# Fitting a minibinder to a Streptomyces hydrolase

A lone tyrosine stands out on one helix of this site, among prolines, leucines and a glycine, with the edge of a beta sheet nearby. The target is an alpha/beta fold hydrolase from Streptomyces, possibly one domain of it. The binder has 63 residues, and its interface draws on two helices and two strands.

Target sequence: MGEDWGAAVAYAVAAFHRPKVVQLVFQETRLPGLRVPDLGPLAAEDPRTGWHRSLFGLPHYPELLIAGRERAFWTYFMRRIMWDPSAYTDVDENEYTRGLEEPGGNHAVFELYRATETDADQNRPQFAVPLECPVLAVGGRAYLAAEPGEQMAQVAVNVTPVVIEQAGHNIPLEAPVALGRCYLDFFATAEE

Starting binder: MELEEFMAKQNEIFLKRLRELAEFMDDKDERERMEKLVKKVKKKIADDGSILYVNGSFVLFKD

Predicted starting complex, target first:
Amino acid sequence: MGEDWGAAVAYAVAAFHRPKVVQLVFQETRLPGLRVPDLGPLAAEDPRTGWHRSLFGLPHYPELLIAGRERAFWTYFMRRIMWDPSAYTDVDENEYTRGLEEPGGNHAVFELYRATETDADQNRPQFAVPLECPVLAVGGRAYLAAEPGEQMAQVAVNVTPVVIEQAGHNIPLEAPVALGRCYLDFFATAEE
Amino acid sequence: MELEEFMAKQNEIFLKRLRELAEFMDDKDERERMEKLVKKVKKKIADDGSILYVNGSFVLFKD
């Protein structure tokens, strides 16, 4: 599943159903349509990560290029966005690539990336009314870092930003204890 | 895949990940608190999908 899809769904639910939503956790994603804080000219074009949005957005080409090599491609991709690539074991590789090797699996992922501008258009009107529910915004130091917190600060009034130091994109795999403590603190605060 | 079925699968993944986080907690108090959180999440899912989890992000709904 693409990060853009998760961001669009979680934020959209919170924004379109405000009276029903008690808490939001916005983790390791970018919200389509929101201005990304200026991290320098190369942050969005980081050779380790930025190229994939350009490739995945092209009609048909990413499917064509990775056909027959899905496992190798996704293993390389997943490891590049981690703090310690050795944390991504053969068991993790089998778990993450299984659906992507089935017919149509890659296409579904790339269609999520292709929907980014539509998602952006849908989100923009909601930015004018900040979320009032508590928001926990979590980033891994090796990937999005402070970006989830900085994004949520533009669209929510009660944001707890957290950067997990020894993690990249897959925080539950890379730093489960730190993430668990982060959740415990957040849910204890919201119960007050 | 139907939306309801998709959400049910996502909630199962979320519960699994929370249980895995609890298993890593060495401190007895932290583990008990995480186990309590797992029970709350499980109850909210059973009470009409009060939670939506997608790819590391999630919302909690009112009871």

Nothing here rests on binding measurements: every structure and outcome is predicted. Each round makes replacements in the template, the best binder so far. Replaced residues always belong to the binder, and the partners they touch belong to the target.

## Round 1

Are tyrosine in place of Phe6, histidine in place of Leu18 and leucine in place of Phe61 likely to harm binding? In the first helix, Phe6 has no steady partner and Leu18 rests on the target's Tyr183. Phe61, on the second strand, lies against Val13, Lys20 and Val21.

Yes, they are predicted to be harmful, and the template stays. No reliable bound arrangement emerges. A polar ring at 18 or a smaller side chain at 61 could weaken hydrophobic packing, but this round cannot separate them.

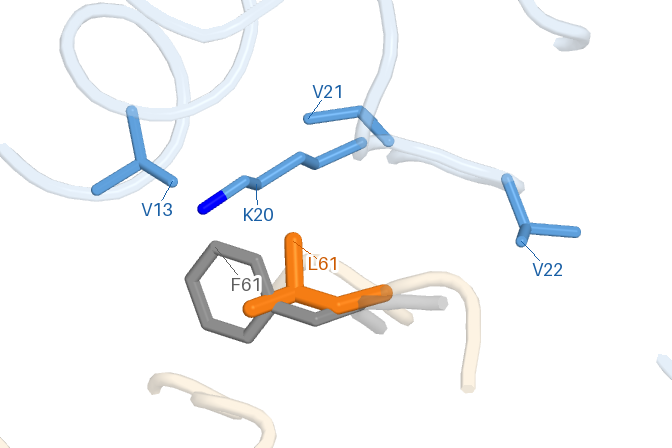
Leucine in place of Phe61 near the target's Val13, Lys20, Val21 and Val22, with the old side chain gray, the new one orange and target residues blue. In every panel, a dashed line is a polar contact in that particular model; the text follows the consensus of the predictions, so the two can differ.

## Round 2

Would you expect valine in place of Leu18 and tyrosine in place of Leu21 to help the binder engage? Both leucines touch Tyr183 from the first helix, and Leu21 also meets Pro176 and Leu179.

No, they should hinder engagement, and neither is kept. The model finds no convincing placement. Valine may fall short of Tyr183, or tyrosine may crowd the target's helix.

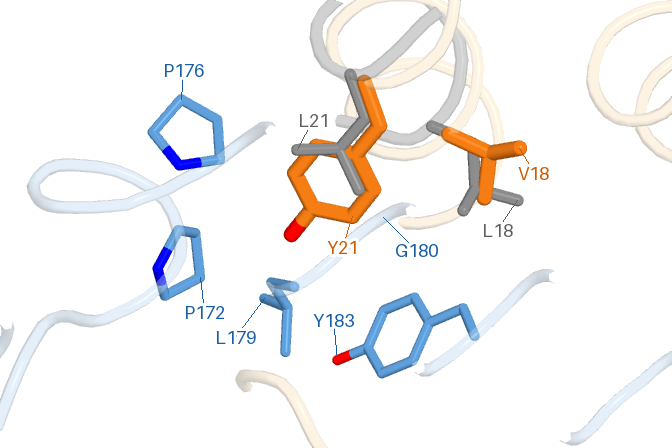
Tyrosine in place of Leu21 and valine in place of Leu18, with the target's Pro172, Pro176, Leu179, Gly180 and Tyr183.

## Round 3

How would aspartate in place of Glu30 and isoleucine in place of Val54 change engagement? Glu30, in the second helix, lies against Arg181 and forms a salt bridge with it. Val54, on the first strand, touches Trp5 and Gly6.

Predicted engagement is about unchanged, so the template stands. Asp30 keeps the salt bridge without the packing, and Ile54 touches Gly6 and Val9. The binder shifts, bringing its Arg17 onto Pro172. Preserving charge and hydrophobic character probably makes these replacements tolerable.

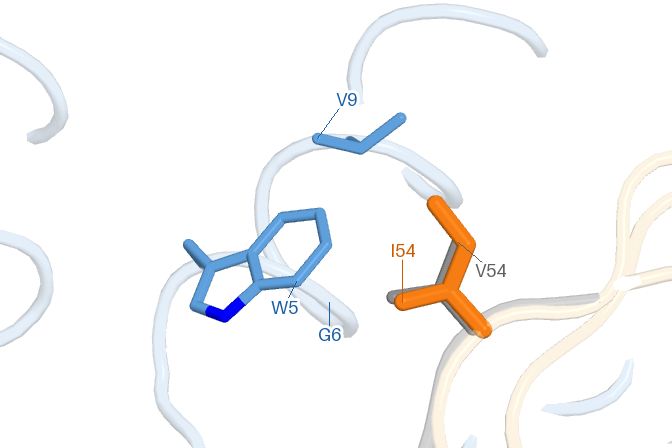
Isoleucine in place of Val54, with the target's Trp5, Gly6 and Val9.

## Round 4

Is a variant with valine in place of Met25 worse at binding than the template? Met25 reaches from the loop between the helices to Val177 and Gly180.

Yes, it is predicted to be worse and is dropped. The binder no longer settles into a trustworthy position. Glycine leaves room on a helix surface, which long, flexible methionine can probably fill where short, branched valine cannot.

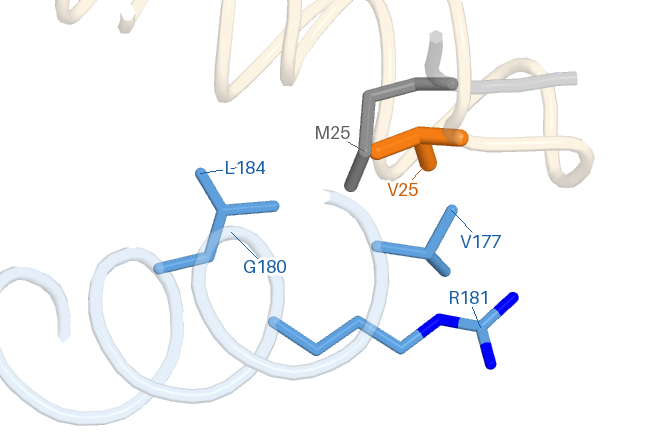
Valine in place of Met25, with the target's Val177, Gly180, Arg181 and Leu184.

## Round 5

Would tyrosine in place of Phe6, by itself, help or hurt? This first-helix phenylalanine has no lasting hold on the target.

Neither, by prediction, and Phe6 stays. Tyrosine finds no steady partner either. This suggests that the loss in round 1 comes from position 18, position 61 or the combination.

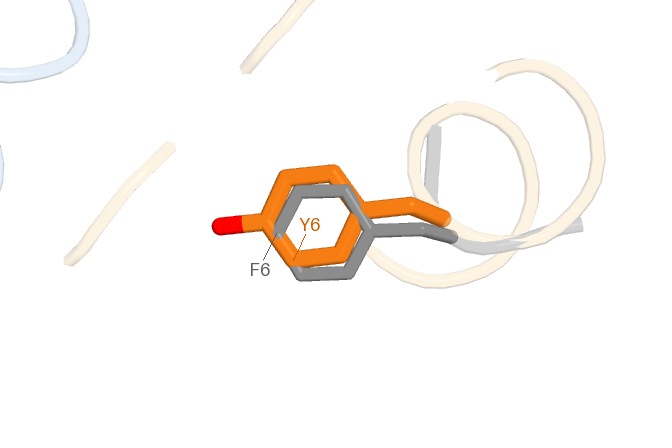
Tyrosine in place of Phe6, with the old binder laid onto the new pose and no target residue close enough to draw.

## Round 6

Are arginine in place of Lys40, asparagine in place of Ser57 and glutamate in place of Leu60 a good idea? Lys40, in the second helix, forms a salt bridge with Glu191. On the second strand, Ser57 hydrogen-bonds to the backbone of Gln27, while Leu60 pairs backbones with Val22 and Gln23 and touches Gln23 and Phe187.

A good idea: predicted affinity rises, and this becomes the template. The salt bridge and backbone bonds persist. Asn57 adds packing on Gly6 and Ala7, and Glu60 leaves Phe187, leans on Val22 and gains a hydrogen bond to Gln23. Elsewhere, the binder's Val59 gains Ala14 and its Phe58 loses Tyr183. A closer fit along the strand may explain the gain, though no replacement can claim it alone.

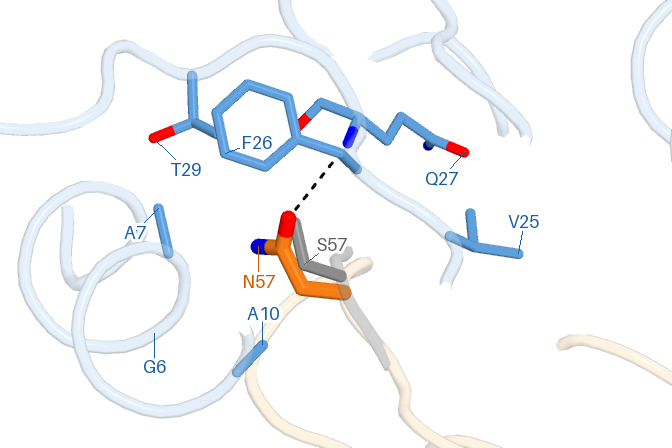
Asparagine in place of Ser57, with target residues including Gly6, Ala7 and Gln27.

## Round 7

Are tyrosine in place of Glu20 and arginine in place of Lys62 likely to be harmful? Glu20, in the first helix, has no regular partner. Lys62, near the chain's end, bonds to the backbones of the target's Pro19 and Lys20 and rests on Lys20 and Val22.

No, they are likely beneficial, and both are carried forward. Arg62 repeats the lysine's contacts, while Tyr20 only grazes Pro172, Leu173 and Pro176. The binder's Leu21 also gains Pro172. Aromatic rings suit proline surfaces, but such light contact leaves the cause uncertain.

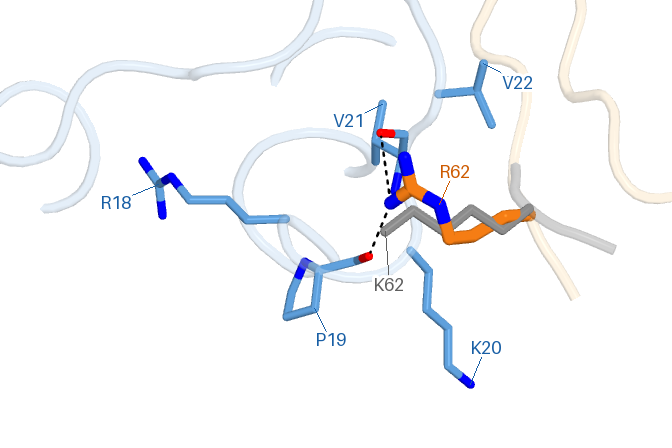
Arginine in place of Lys62, with the target's Arg18, Pro19, Lys20, Val21 and Val22.

## Round 8

Would you expect phenylalanine in place of Leu18 to help? The leucine still sits against Tyr183.

No, it should hinder engagement, so Leu18 stays. Phe18 makes no steady contact, and the binder shifts: its Phe14 finds Phe187, but its Val54 and Val59 lose Gly6 and Ala14. Leucine's shape seems to matter here, which also fits the mixed variants containing histidine and valine.

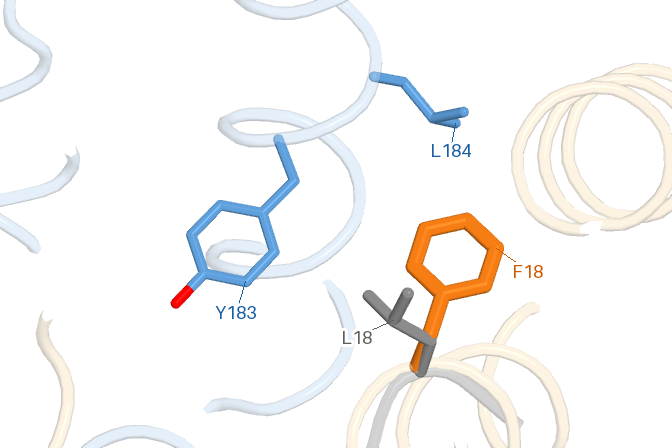
Phenylalanine in place of Leu18, with the target's Tyr183 and Leu184.

## Round 9

How would tyrosine in place of Arg33 and glutamate in place of Met34 change engagement? Both second-helix residues lie against Leu184, and Arg33 also bonds to its backbone.

They weaken predicted engagement and are set aside. Tyr33 covers Gly180 and Leu184 without that bond, and Glu34 has no steady partner. The binder's Glu30 loses Arg181, though its Asp29 takes up a salt bridge there. A charge may suit this hydrophobic patch poorly, but either replacement could be responsible.

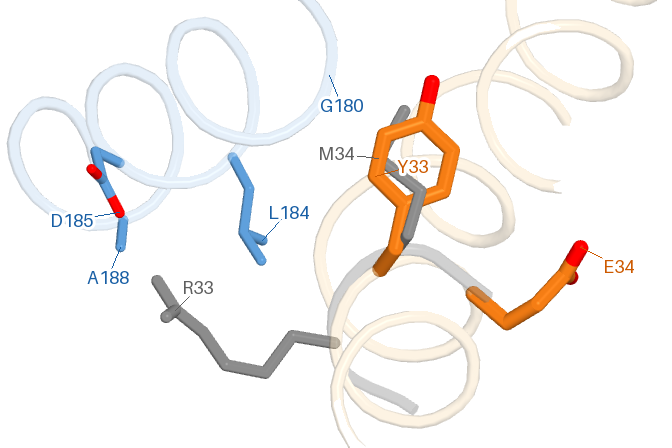
Tyrosine in place of Arg33 and glutamate in place of Met34, with the target's Gly180, Leu184, Asp185 and Ala188.

## Round 10

Is a variant with histidine in place of Phe24 worse than the template? Phe24 rests on Pro176 from the end of the first helix.

No, it is predicted to be better and becomes the template. His24 keeps Pro176, the binder's Tyr20 settles onto Pro172 and Pro176, and its Lys16 forms a salt bridge with Glu95. The smaller ring may let the neighboring helix turn sit closer.

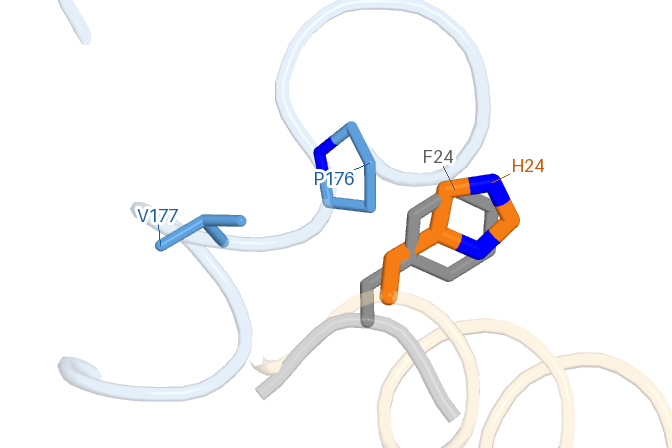
Histidine in place of Phe24, with the target's Pro176 and Val177.

## Round 11

Would leucine in place of Lys16 help or hurt? This first-helix lysine lies against Glu95 and pairs with its charge.

Neither, according to the prediction, and Lys16 remains. Leucine has no steady partner and the binder shifts. The salt bridge therefore seems to contribute little, as is common for exposed charge pairs.

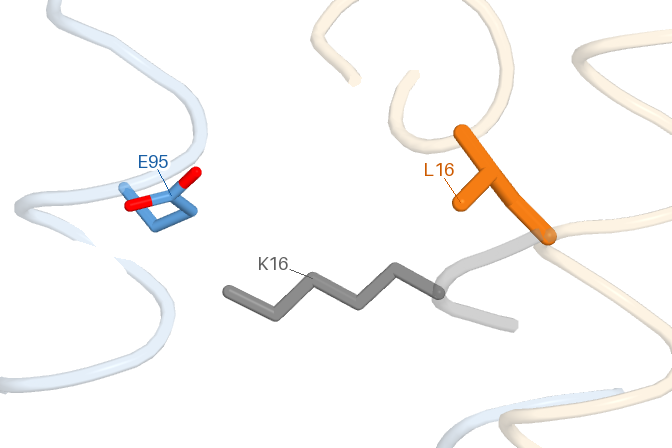
Leucine in place of Lys16, with the target's Glu95.

## Round 12

Is methionine in place of Leu21 a good idea or a bad one? From the first helix, the leucine touches Pro172, Pro176, Leu179 and Tyr183.

A good one: computed affinity rises, and Met21 is carried forward. It trades Pro172 for Gly180 and keeps the other partners, while the binder's Met25 gains Arg181. An unbranched, flexible chain probably follows this shallow surface better than leucine, and perhaps better than the rigid tyrosine of round 2.

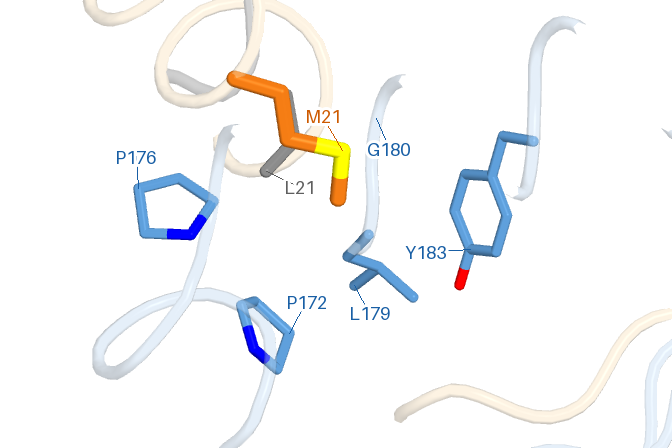
Methionine in place of Leu21, with the target's Pro172, Pro176, Leu179, Gly180 and Tyr183.

## Round 13

Are lysine in place of Arg40, tyrosine in place of Leu52 and tyrosine in place of Arg62 likely to be harmful? Arg40 now bonds to the backbone of Phe187, and Leu52, on the first strand, touches Val9. Arg62 holds the backbones of Pro19 and Lys20 and rests on Lys20 and Val22.

No, they are likely neutral, and the template stands. Lys40 pairs with Glu191, Tyr52 meets Ala10 and Val13, and Tyr62 loses the Pro19 bond but adds Val21. These positions may be tolerant, or gains and losses may cancel.

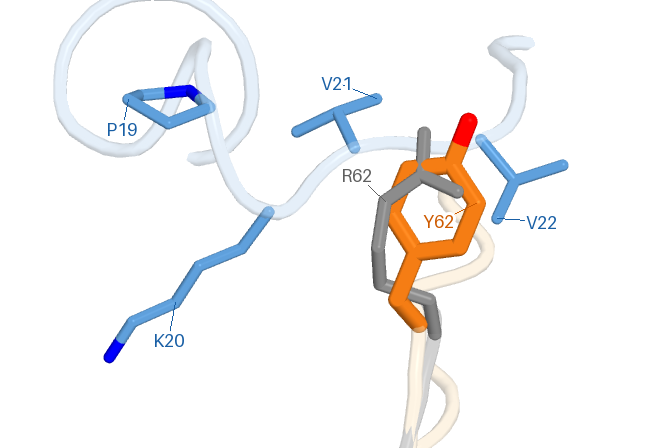
Tyrosine in place of Arg62, with the target's Pro19, Lys20, Val21 and Val22.

## Round 14

Would you expect leucine in place of Glu60 to help? Besides pairing backbones with Val22 and Gln23, the glutamate touches Val22 and hydrogen-bonds to Gln23.

No, predicted engagement seems unaffected, and Glu60 stays. Leucine keeps the backbone pairing and packs against Gln23 and Phe187 instead. The strand's backbone probably matters more here than its side chain, so glutamate alone is unlikely to explain round 6.

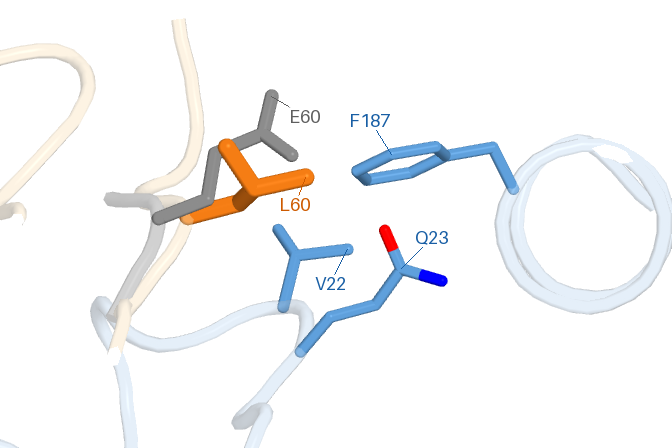
Leucine in place of Glu60, with the target's Val22, Gln23 and Phe187.

## Round 15

How would leucine in place of Lys44 and tyrosine in place of Phe58 change engagement? Lys44, in the second helix, has no steady partner. Phe58, on the second strand, pairs backbones with the target's Val25 and lies against Val25 and Phe187.

They strengthen predicted engagement, and both are kept. Tyr58 makes the same contacts and Leu44 gains none, while the binder's Lys16 and Arg40 lose their bonds to Glu95 and Phe187. The contacts do not explain the improvement.

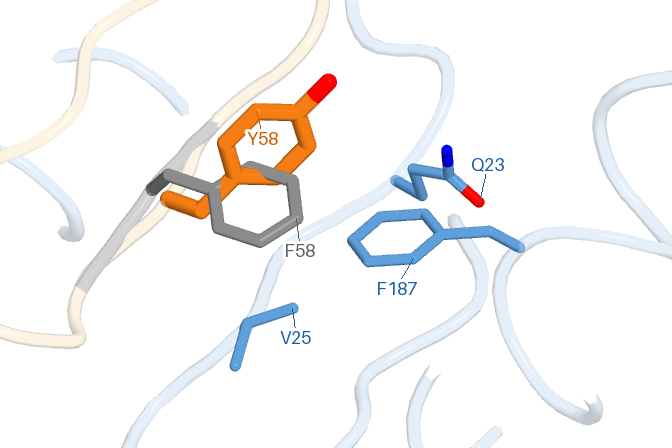
Tyrosine in place of Phe58, with the target's Gln23, Val25 and Phe187.

## What does this target want from a binder?

The best design comes from round 15 and also carries the replacements of rounds 6, 7, 10 and 12. It is predicted to bind far better than the start, with a confidently modelled interface.

Final binder: MELEEFMAKQNEIFLKRLRYMAEHMDDKDERERMEKLVKRVKKLIADDGSILYVNGNYVEFRD

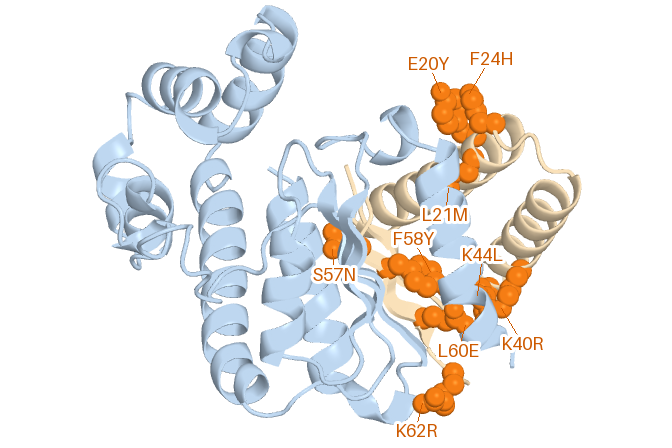
The final complex, with the target pale blue, the binder pale orange and side chains that differ from the start as orange spheres.

The predictions favor hydrophobic cover along the target's helix from Pro176 to Phe187. On the binder, that means Leu18 against Tyr183, flexible methionines at 21, 25 and 34 around Gly180, and Leu37 against Phe187. The rings of Tyr20 and His24 flank Pro176, and an acid at 30 pairs with Arg181.

They also favor a strand that pairs with the target's backbone from Lys20 to Val25, through binder positions 58, 60 and 62. Aromatic rings at 58 and 61 and valine at 59 supply packing, while 60 accepts glutamate or leucine. The salt bridge to Glu95 appears dispensable.

The clearest things to avoid are phenylalanine at 18 and valine at 25, each predicted to weaken binding on its own. Histidine or valine at 18, tyrosine at 21 or 33, glutamate at 34 and leucine at 61 are suspect, but appear only in combinations.